Client: The target is a Roadblock/LAMTOR2 domain-containing protein from Thermofilum: MLLSAAGNKARVVVMETALKAVLSRARGFKALAVVRGKKPYVAGELDEGVLYKVDELFAFITSTFKQLKGGSVRVILAEYEGRGLVFVKLGFESYMVALYTDLPLGAAYYEARRMAREIAPLLGVI

My starting minibinder is: SKKSKTKEINFIISLEKPLSKEDAEKLKKFMKEKSLEIVKDRESFFGLEPNVLIIVASPIFIS

Consultant: All structures and outcomes here are computed predictions, not measurements.

Client: Binder Asp23 grazes target Leu68 and Lys69, while Leu36 makes no steady contact. How do Asp23Asn and Leu36His together affect binding?

Consultant: Predicted binding suffers, so the starting design remains the parent sequence. The variant has no reliable pose, leaving the cause unclear.

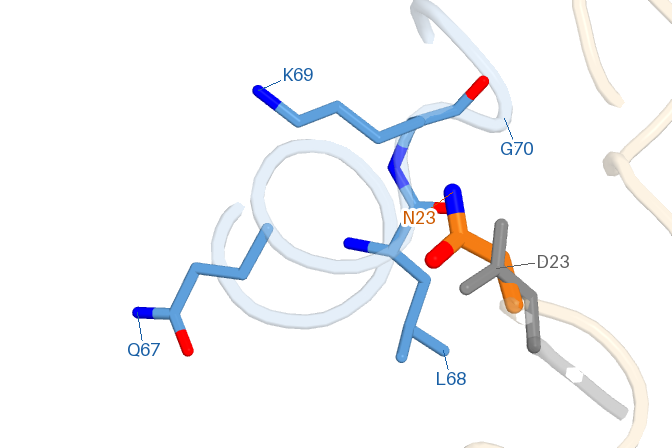
Asp23Asn on the earlier pose near target Leu68 and Lys69, with old side chains gray, new ones orange and target residues blue. Here and below, any dashes link polar atoms that lie close in one sampled model; the discussion ignores those that don't recur across predictions.

Client: Binder Ser4 is off the interface and Lys26 rests on target Leu68. Is the Ser4Glu, Lys26Tyr variant stronger or weaker?

Consultant: Neither; it is predicted to bind equivalently, and is not kept. Glu4 stays free and Tyr26 still meets target Leu68, which seems content with either a ring or lysine's hydrocarbon stem.

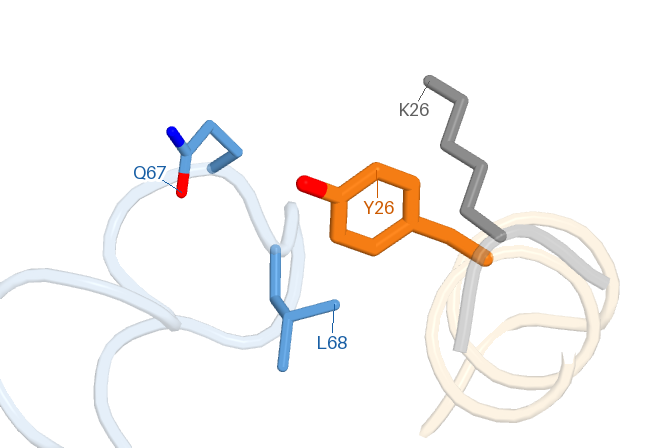
Lys26Tyr beside target Gln67 and Leu68.

Client: Binder Lys7 brushes target Tyr80 and Glu81, Ile9 touches Tyr80, Ser14 pairs backbones with Arg74 and Val75, and Lys17 with Gly70. Would Lys7Leu, Ile9Gly, Ser14Val and Lys17Gln make a poorer binder?

Consultant: Yes, much poorer in the prediction, with no dependable pose. Glycine may loosen the binding strand, but no single mutation can be blamed.

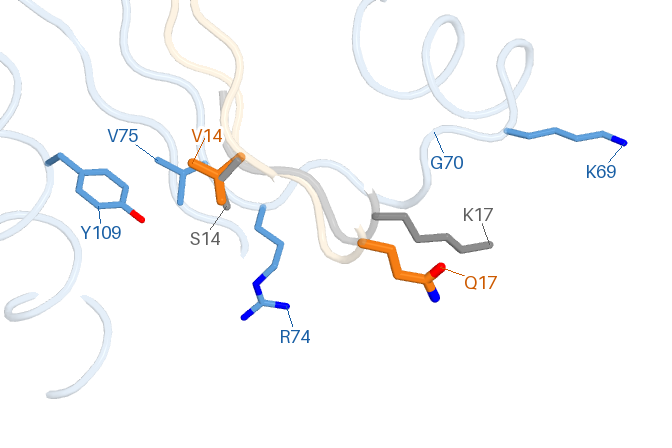
Ser14Val and Lys17Gln near target Gly70, Arg74 and Val75.

Client: Binder Ser1 and Ser4 have no lasting target contact. Do Ser1Trp and Ser4Asp weaken or strengthen the grip?

Consultant: Neither; the modelled grip is essentially unchanged, and the parent sequence stays. Both new residues remain unengaged, so this tail probably matters little.

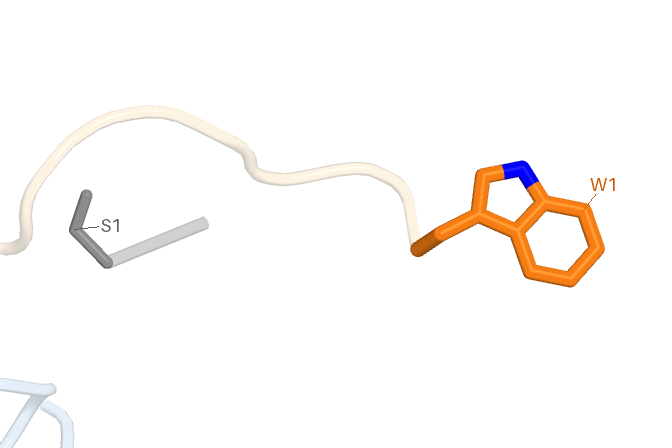
Ser1Trp, with no target residue close enough to show.

Client: Binder Asp41 and Arg42, in the helix, have no steady target partners. Is Asp41Ile with Arg42Leu worth synthesizing for tighter binding?

Consultant: Likely yes: the predicted gain is large, and this becomes the parent sequence. Ile41 meets target Glu56 and Leu57, and Leu42 also meets Leu57. The pose shifts, bringing binder Phe45 against target Leu99 and Phe46 against Arg83. Swapping charges for hydrophobic side chains probably lets the helix settle onto this greasy surface.

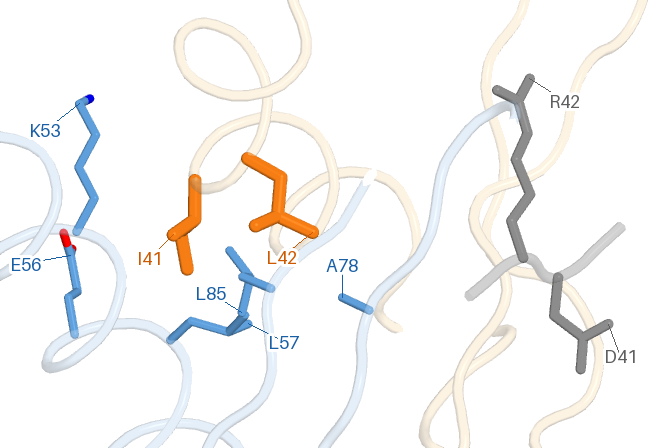
Asp41Ile and Arg42Leu near target Lys53, Glu56, Leu57 and Leu85.

Client: Binder Asn10 hydrogen-bonds to target Glu79 and touches Leu105; Ile38 lies on target Phe60. What do Asn10Leu and Ile38Met do?

Consultant: Computed binding suffers badly, and no convincing pose emerges. Leucine's side chain cannot hydrogen-bond, which may contribute, though Met38 could also be responsible.

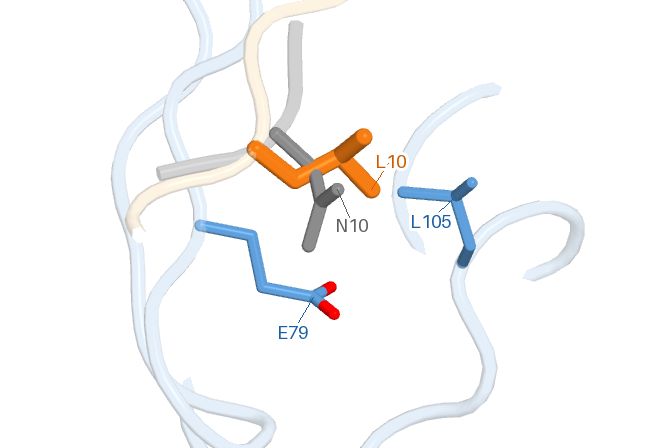
Asn10Leu beside target Glu79 and Leu105.

Client: Binder Phe11 covers target Ile76 and Ala78, and Glu16 pairs backbones with Ser72. Is the Phe11Val, Glu16Arg variant stronger or weaker?

Consultant: Far weaker, by prediction, with no trustworthy pose. Lost bulk at 11 or reversed charge near target Arg74 might explain it.

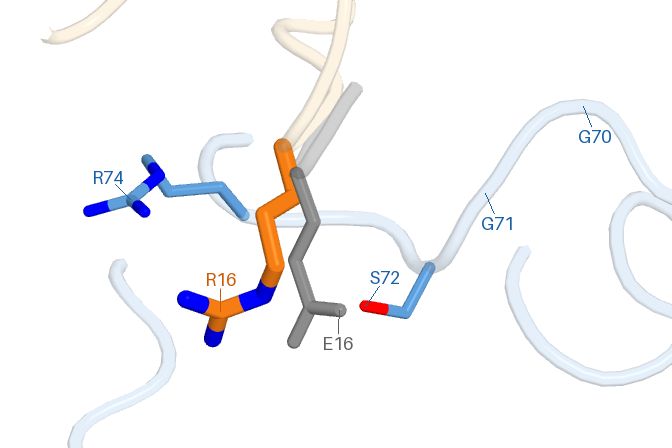
Glu16Arg near target Ser72 and Arg74.

Client: Binder Glu37 touches target Phe60, and Phe45 sits against Gly84, Leu85 and Leu99. Would Glu37Leu and Phe45Asp make a poorer binder?

Consultant: Yes, a far poorer one is expected. The pose shifts and neither new residue holds contact. Aspartate probably suits the hydrophobic patch at 45 badly, since burying a charge is costly.

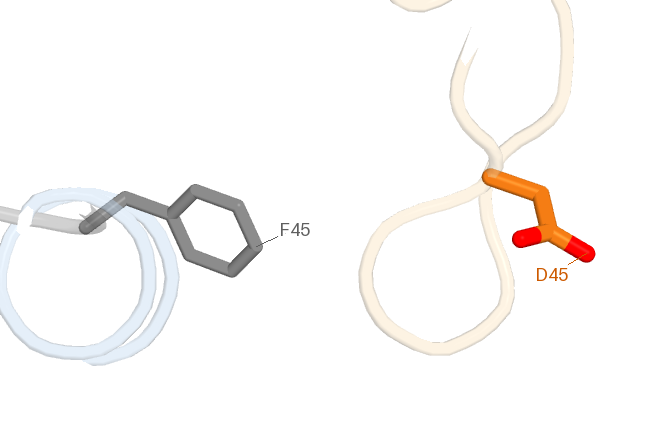
Phe45Asp, with no target residue near enough to draw.

Client: Binder Leu27 leans on target Phe65 and Leu68, while Val52 has no steady contact. Do Leu27Gly and Val52Asn weaken or strengthen the grip?

Consultant: They strengthen the predicted grip, giving a new parent sequence. Gly27 only skims those residues and Asn52 stays free, but binder Leu15 and Glu16 now reach target Gly70. Removing bulk may let that stretch settle closer, though the contacts don't clearly explain the gain.

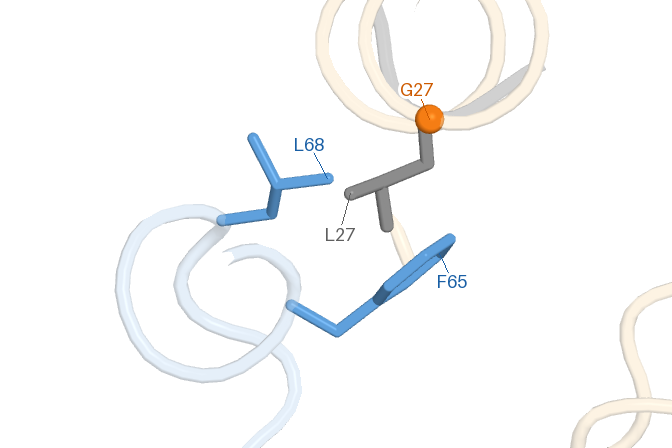
Leu27Gly beside target Phe65 and Leu68.

Client: Binder Ser14 pairs with target Arg74 and Val75 and touches Tyr109. Phe30 contacts target Phe60, Thr64 and Phe65; Ile41 contacts Lys53, Glu56 and Leu57; Ser44 grazes Lys53. Is a variant with Ser14Glu, Phe30Val, Ile41Asp and Ser44Lys worth making?

Consultant: No, it is predicted to bind worse. Glu14 forms a salt bridge with target Arg113, and Asp41 with Lys53. However, Val30 loses target Phe65, Asp41 loses Leu57, and Lys44 holds nothing. The charge pairs apparently cannot repay the lost hydrophobic packing.

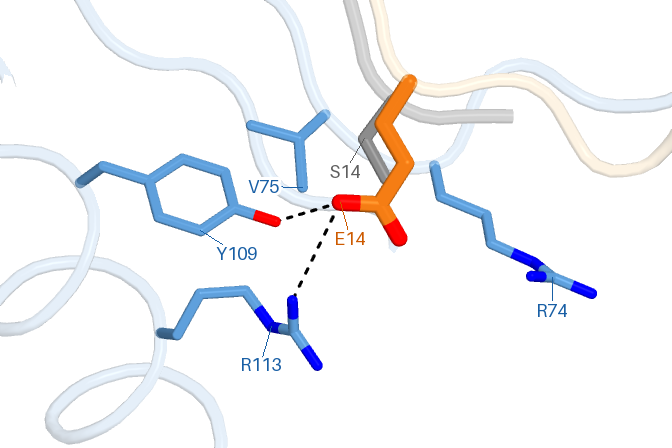
Ser14Glu among target Arg74, Val75, Tyr109 and Arg113.

Client: Binder Asp23 touches target Leu68, Ser44 grazes Lys53, Phe45 contacts Val50, Gly84, Leu85 and Leu99, and Ile60 skims Leu105. How do Asp23Asn, Ser44Ile, Phe45Leu and Ile60Val affect binding?

Consultant: Predicted binding improves, and this becomes the parent sequence. Asn23 hydrogen-bonds to the backbone of target Leu68, Ile44 reaches Val50, Leu45 keeps Val50 and Leu99, and Val60 is disengaged. The new bond and hydrophobic cover plausibly help, though their shares are unknown. Asn23's presence here suggests Leu36His may have caused the earlier setback.

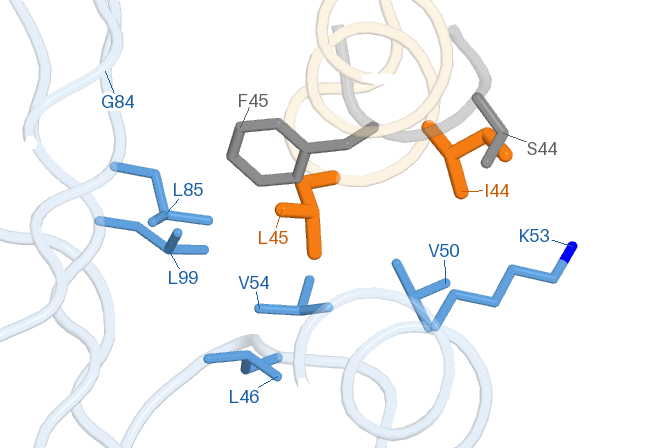
Phe45Leu and Ser44Ile near target Val50, Leu85 and Leu99.

Client: Binder Phe11 touches target Ala78, and Phe30 nestles among Phe60, Ile61, Thr64 and Phe65. Is the Phe11Leu, Phe30Tyr variant stronger or weaker?

Consultant: It is modelled as weaker. Leu11 retains target Ala78, but Tyr30 keeps Thr64 and trades the rest for Leu68. Its hydroxyl may fit poorly in that nonpolar site.

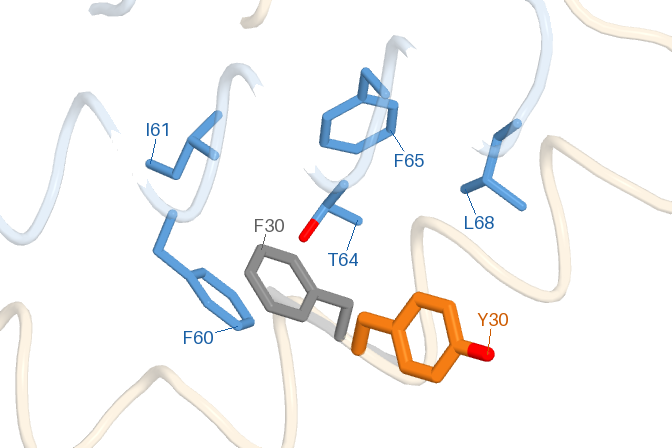
Phe30Tyr near target Phe60, Ile61, Thr64, Phe65 and Leu68.

Client: Binder Phe30 occupies that same site, and Leu42 lies on target Ala78 and Leu85. Would Phe30Val and Leu42Ile make a poorer binder?

Consultant: Yes, a poorer one is predicted. Val30 loses target Ile61 and Phe65, while Ile42 exchanges Leu85 for Tyr80. Valine is probably too short, although it never appears alone.

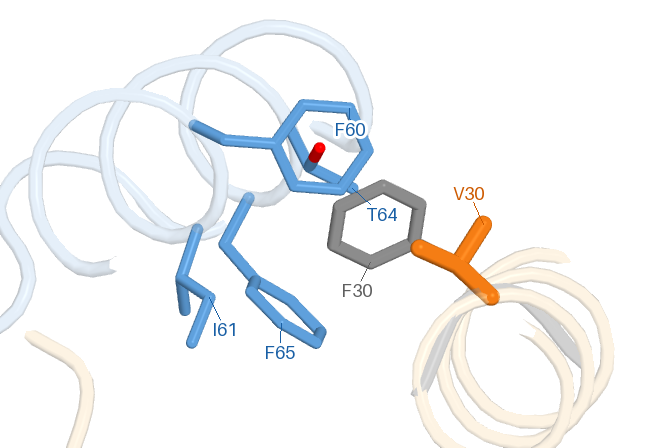
Phe30Val facing target Phe60, Ile61, Thr64 and Phe65.

Client: Binder Lys17 pairs backbones with target Gly70, and Phe46 fits among target Lys30, Arg83, Gly84, Leu99, Tyr100 and Thr101. Do Lys17Ala and Phe46Leu weaken or strengthen the grip?

Consultant: They greatly weaken the computed grip. Ala17 loses the backbone bond, and Leu46 leaves most of that pocket, touching target Ala78 and hydrogen-bonding to Arg83 through the backbone. The pocket seems to favor a broad ring, but either loss could matter.

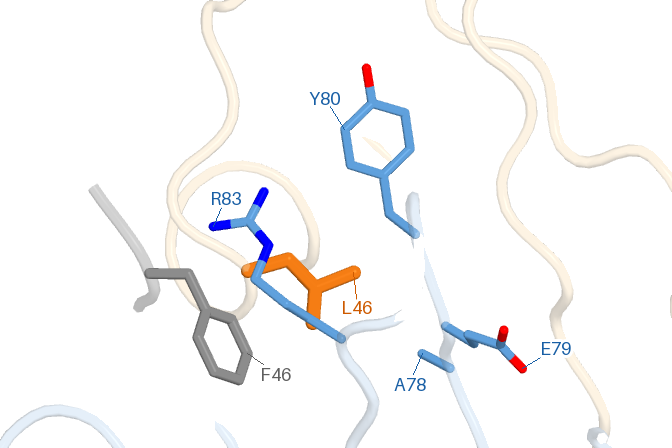
Phe46Leu near target Ala78, Tyr80 and Arg83.

Client: Binder Leu19 rests on target Phe65 and Leu68, and Asn51 brushes Tyr80. Is Leu19Asn with Asn51Asp worth synthesizing?

Consultant: No, predicted binding is much worse. Asp51 has no steady partner, and Asn19 turns to target Lys69. Its new backbone bond there probably cannot replace leucine's hydrophobic contact.

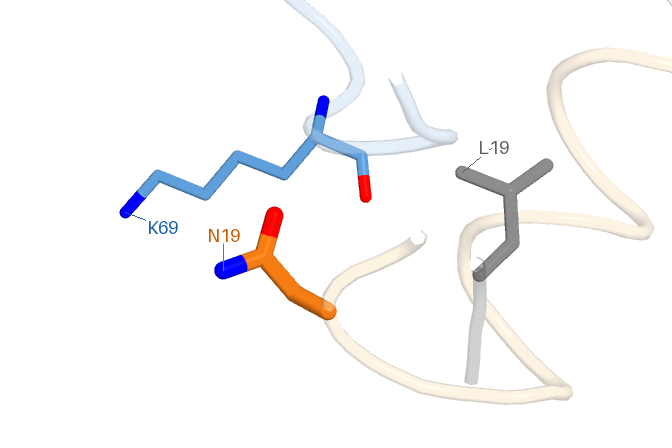
Leu19Asn beside target Lys69.

Client: Binder Asn10 pairs backbones with target Glu79 and touches Leu105, while Phe11 sits on Ala78. What is the effect of Asn10Lys and Phe11Ala?

Consultant: Binding is expected to suffer greatly. Lys10 preserves those contacts, but Ala11 hardly reaches target Leu77 and Ala78. Losing the ring may leave a gap, consistent with the other variants that shrink position 11.

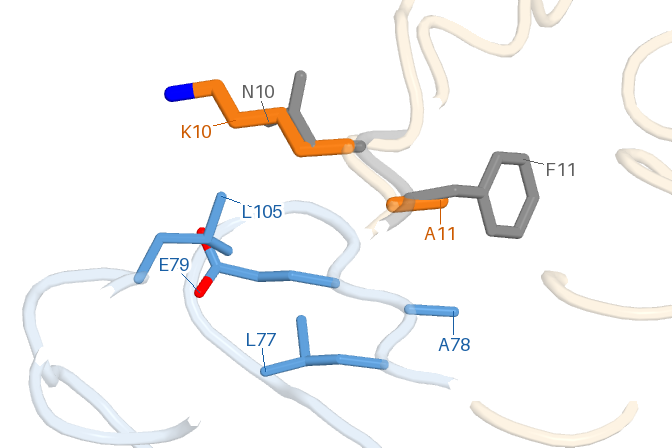
Asn10Lys and Phe11Ala along target Leu77, Ala78, Glu79 and Leu105.

Client: Binder Met31 contacts target Ile61 and Phe65, Glu37 skims Leu57, Ile41 touches Lys53 and Leu57, and Asn51 brushes Tyr80. Is a variant with Met31Trp, Glu37Trp, Ile41Met and Asn51Tyr stronger or weaker?

Consultant: Far weaker in the prediction. Trp31 keeps its partners, Trp37 meets target Leu57, and Tyr51 hydrogen-bonds to Tyr80. Met41, however, gives up Lys53 and Leu57 and merely grazes Leu85. The large rings may crowd the helix out of its fit.

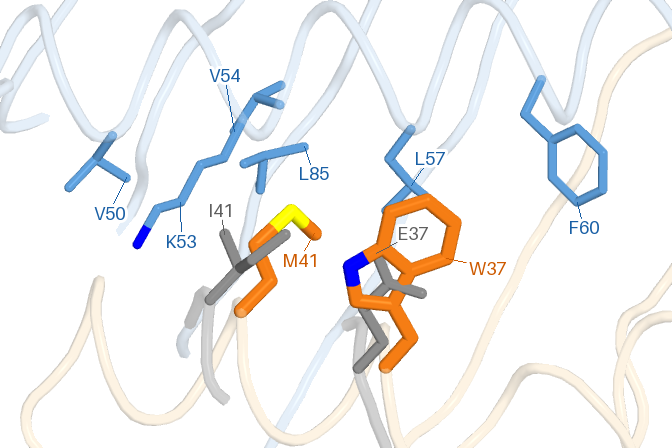
Ile41Met and Glu37Trp near target Lys53, Leu57, Phe60 and Leu85.

Client: Which design is best overall?

Consultant: The parent sequence carrying Asp23Asn, Leu27Gly, Asp41Ile, Arg42Leu, Ser44Ile, Phe45Leu, Val52Asn and Ile60Val. It has a confidently modelled interface and far better predicted binding than the start: SKKSKTKEINFIISLEKPLSKENAEKGKKFMKEKSLEIVKILEILFGLEPNNLIIVASPVFIS

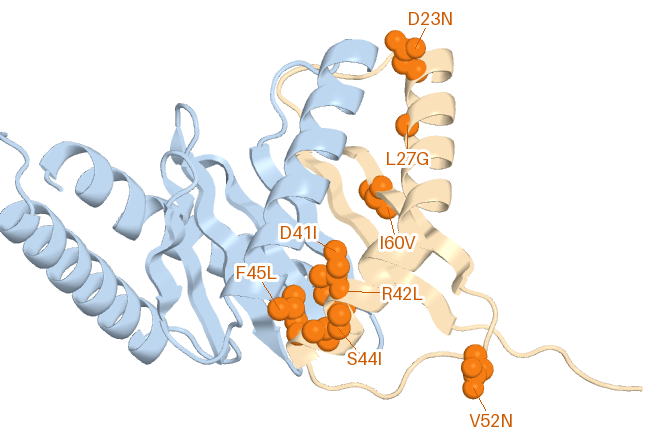
The final complex, with the target pale blue, the binder pale orange and mutated side chains as orange spheres.

Client: What does this target want from a binder?

Consultant: The predictions favor a strand and adjoining loop, binder positions 10 to 17, pairing backbones with the target between Gly70 and Glu79, with Phe11 retained over Ala78.

Beside that, they favor well-fitted hydrophobic side chains. Binder Leu19 covers target Phe65 and Leu68, and Phe30 fills the site around Phe60, Ile61 and Phe65. Ile41 covers target Leu57, Leu42 reaches Leu85, Ile44 and Leu45 meet Val50, and Phe46 occupies the pocket by Arg83 and Leu99. Glycine at 27 and a hydrogen-bonding asparagine at 23 accompany gains.

They disfavor charges at 41, 42 and 45, a polar residue at 19, replacing the phenylalanines at 11, 30 or 46, and piling large rings onto the helix. Because the mutations come in groups, each single-position preference remains an inference.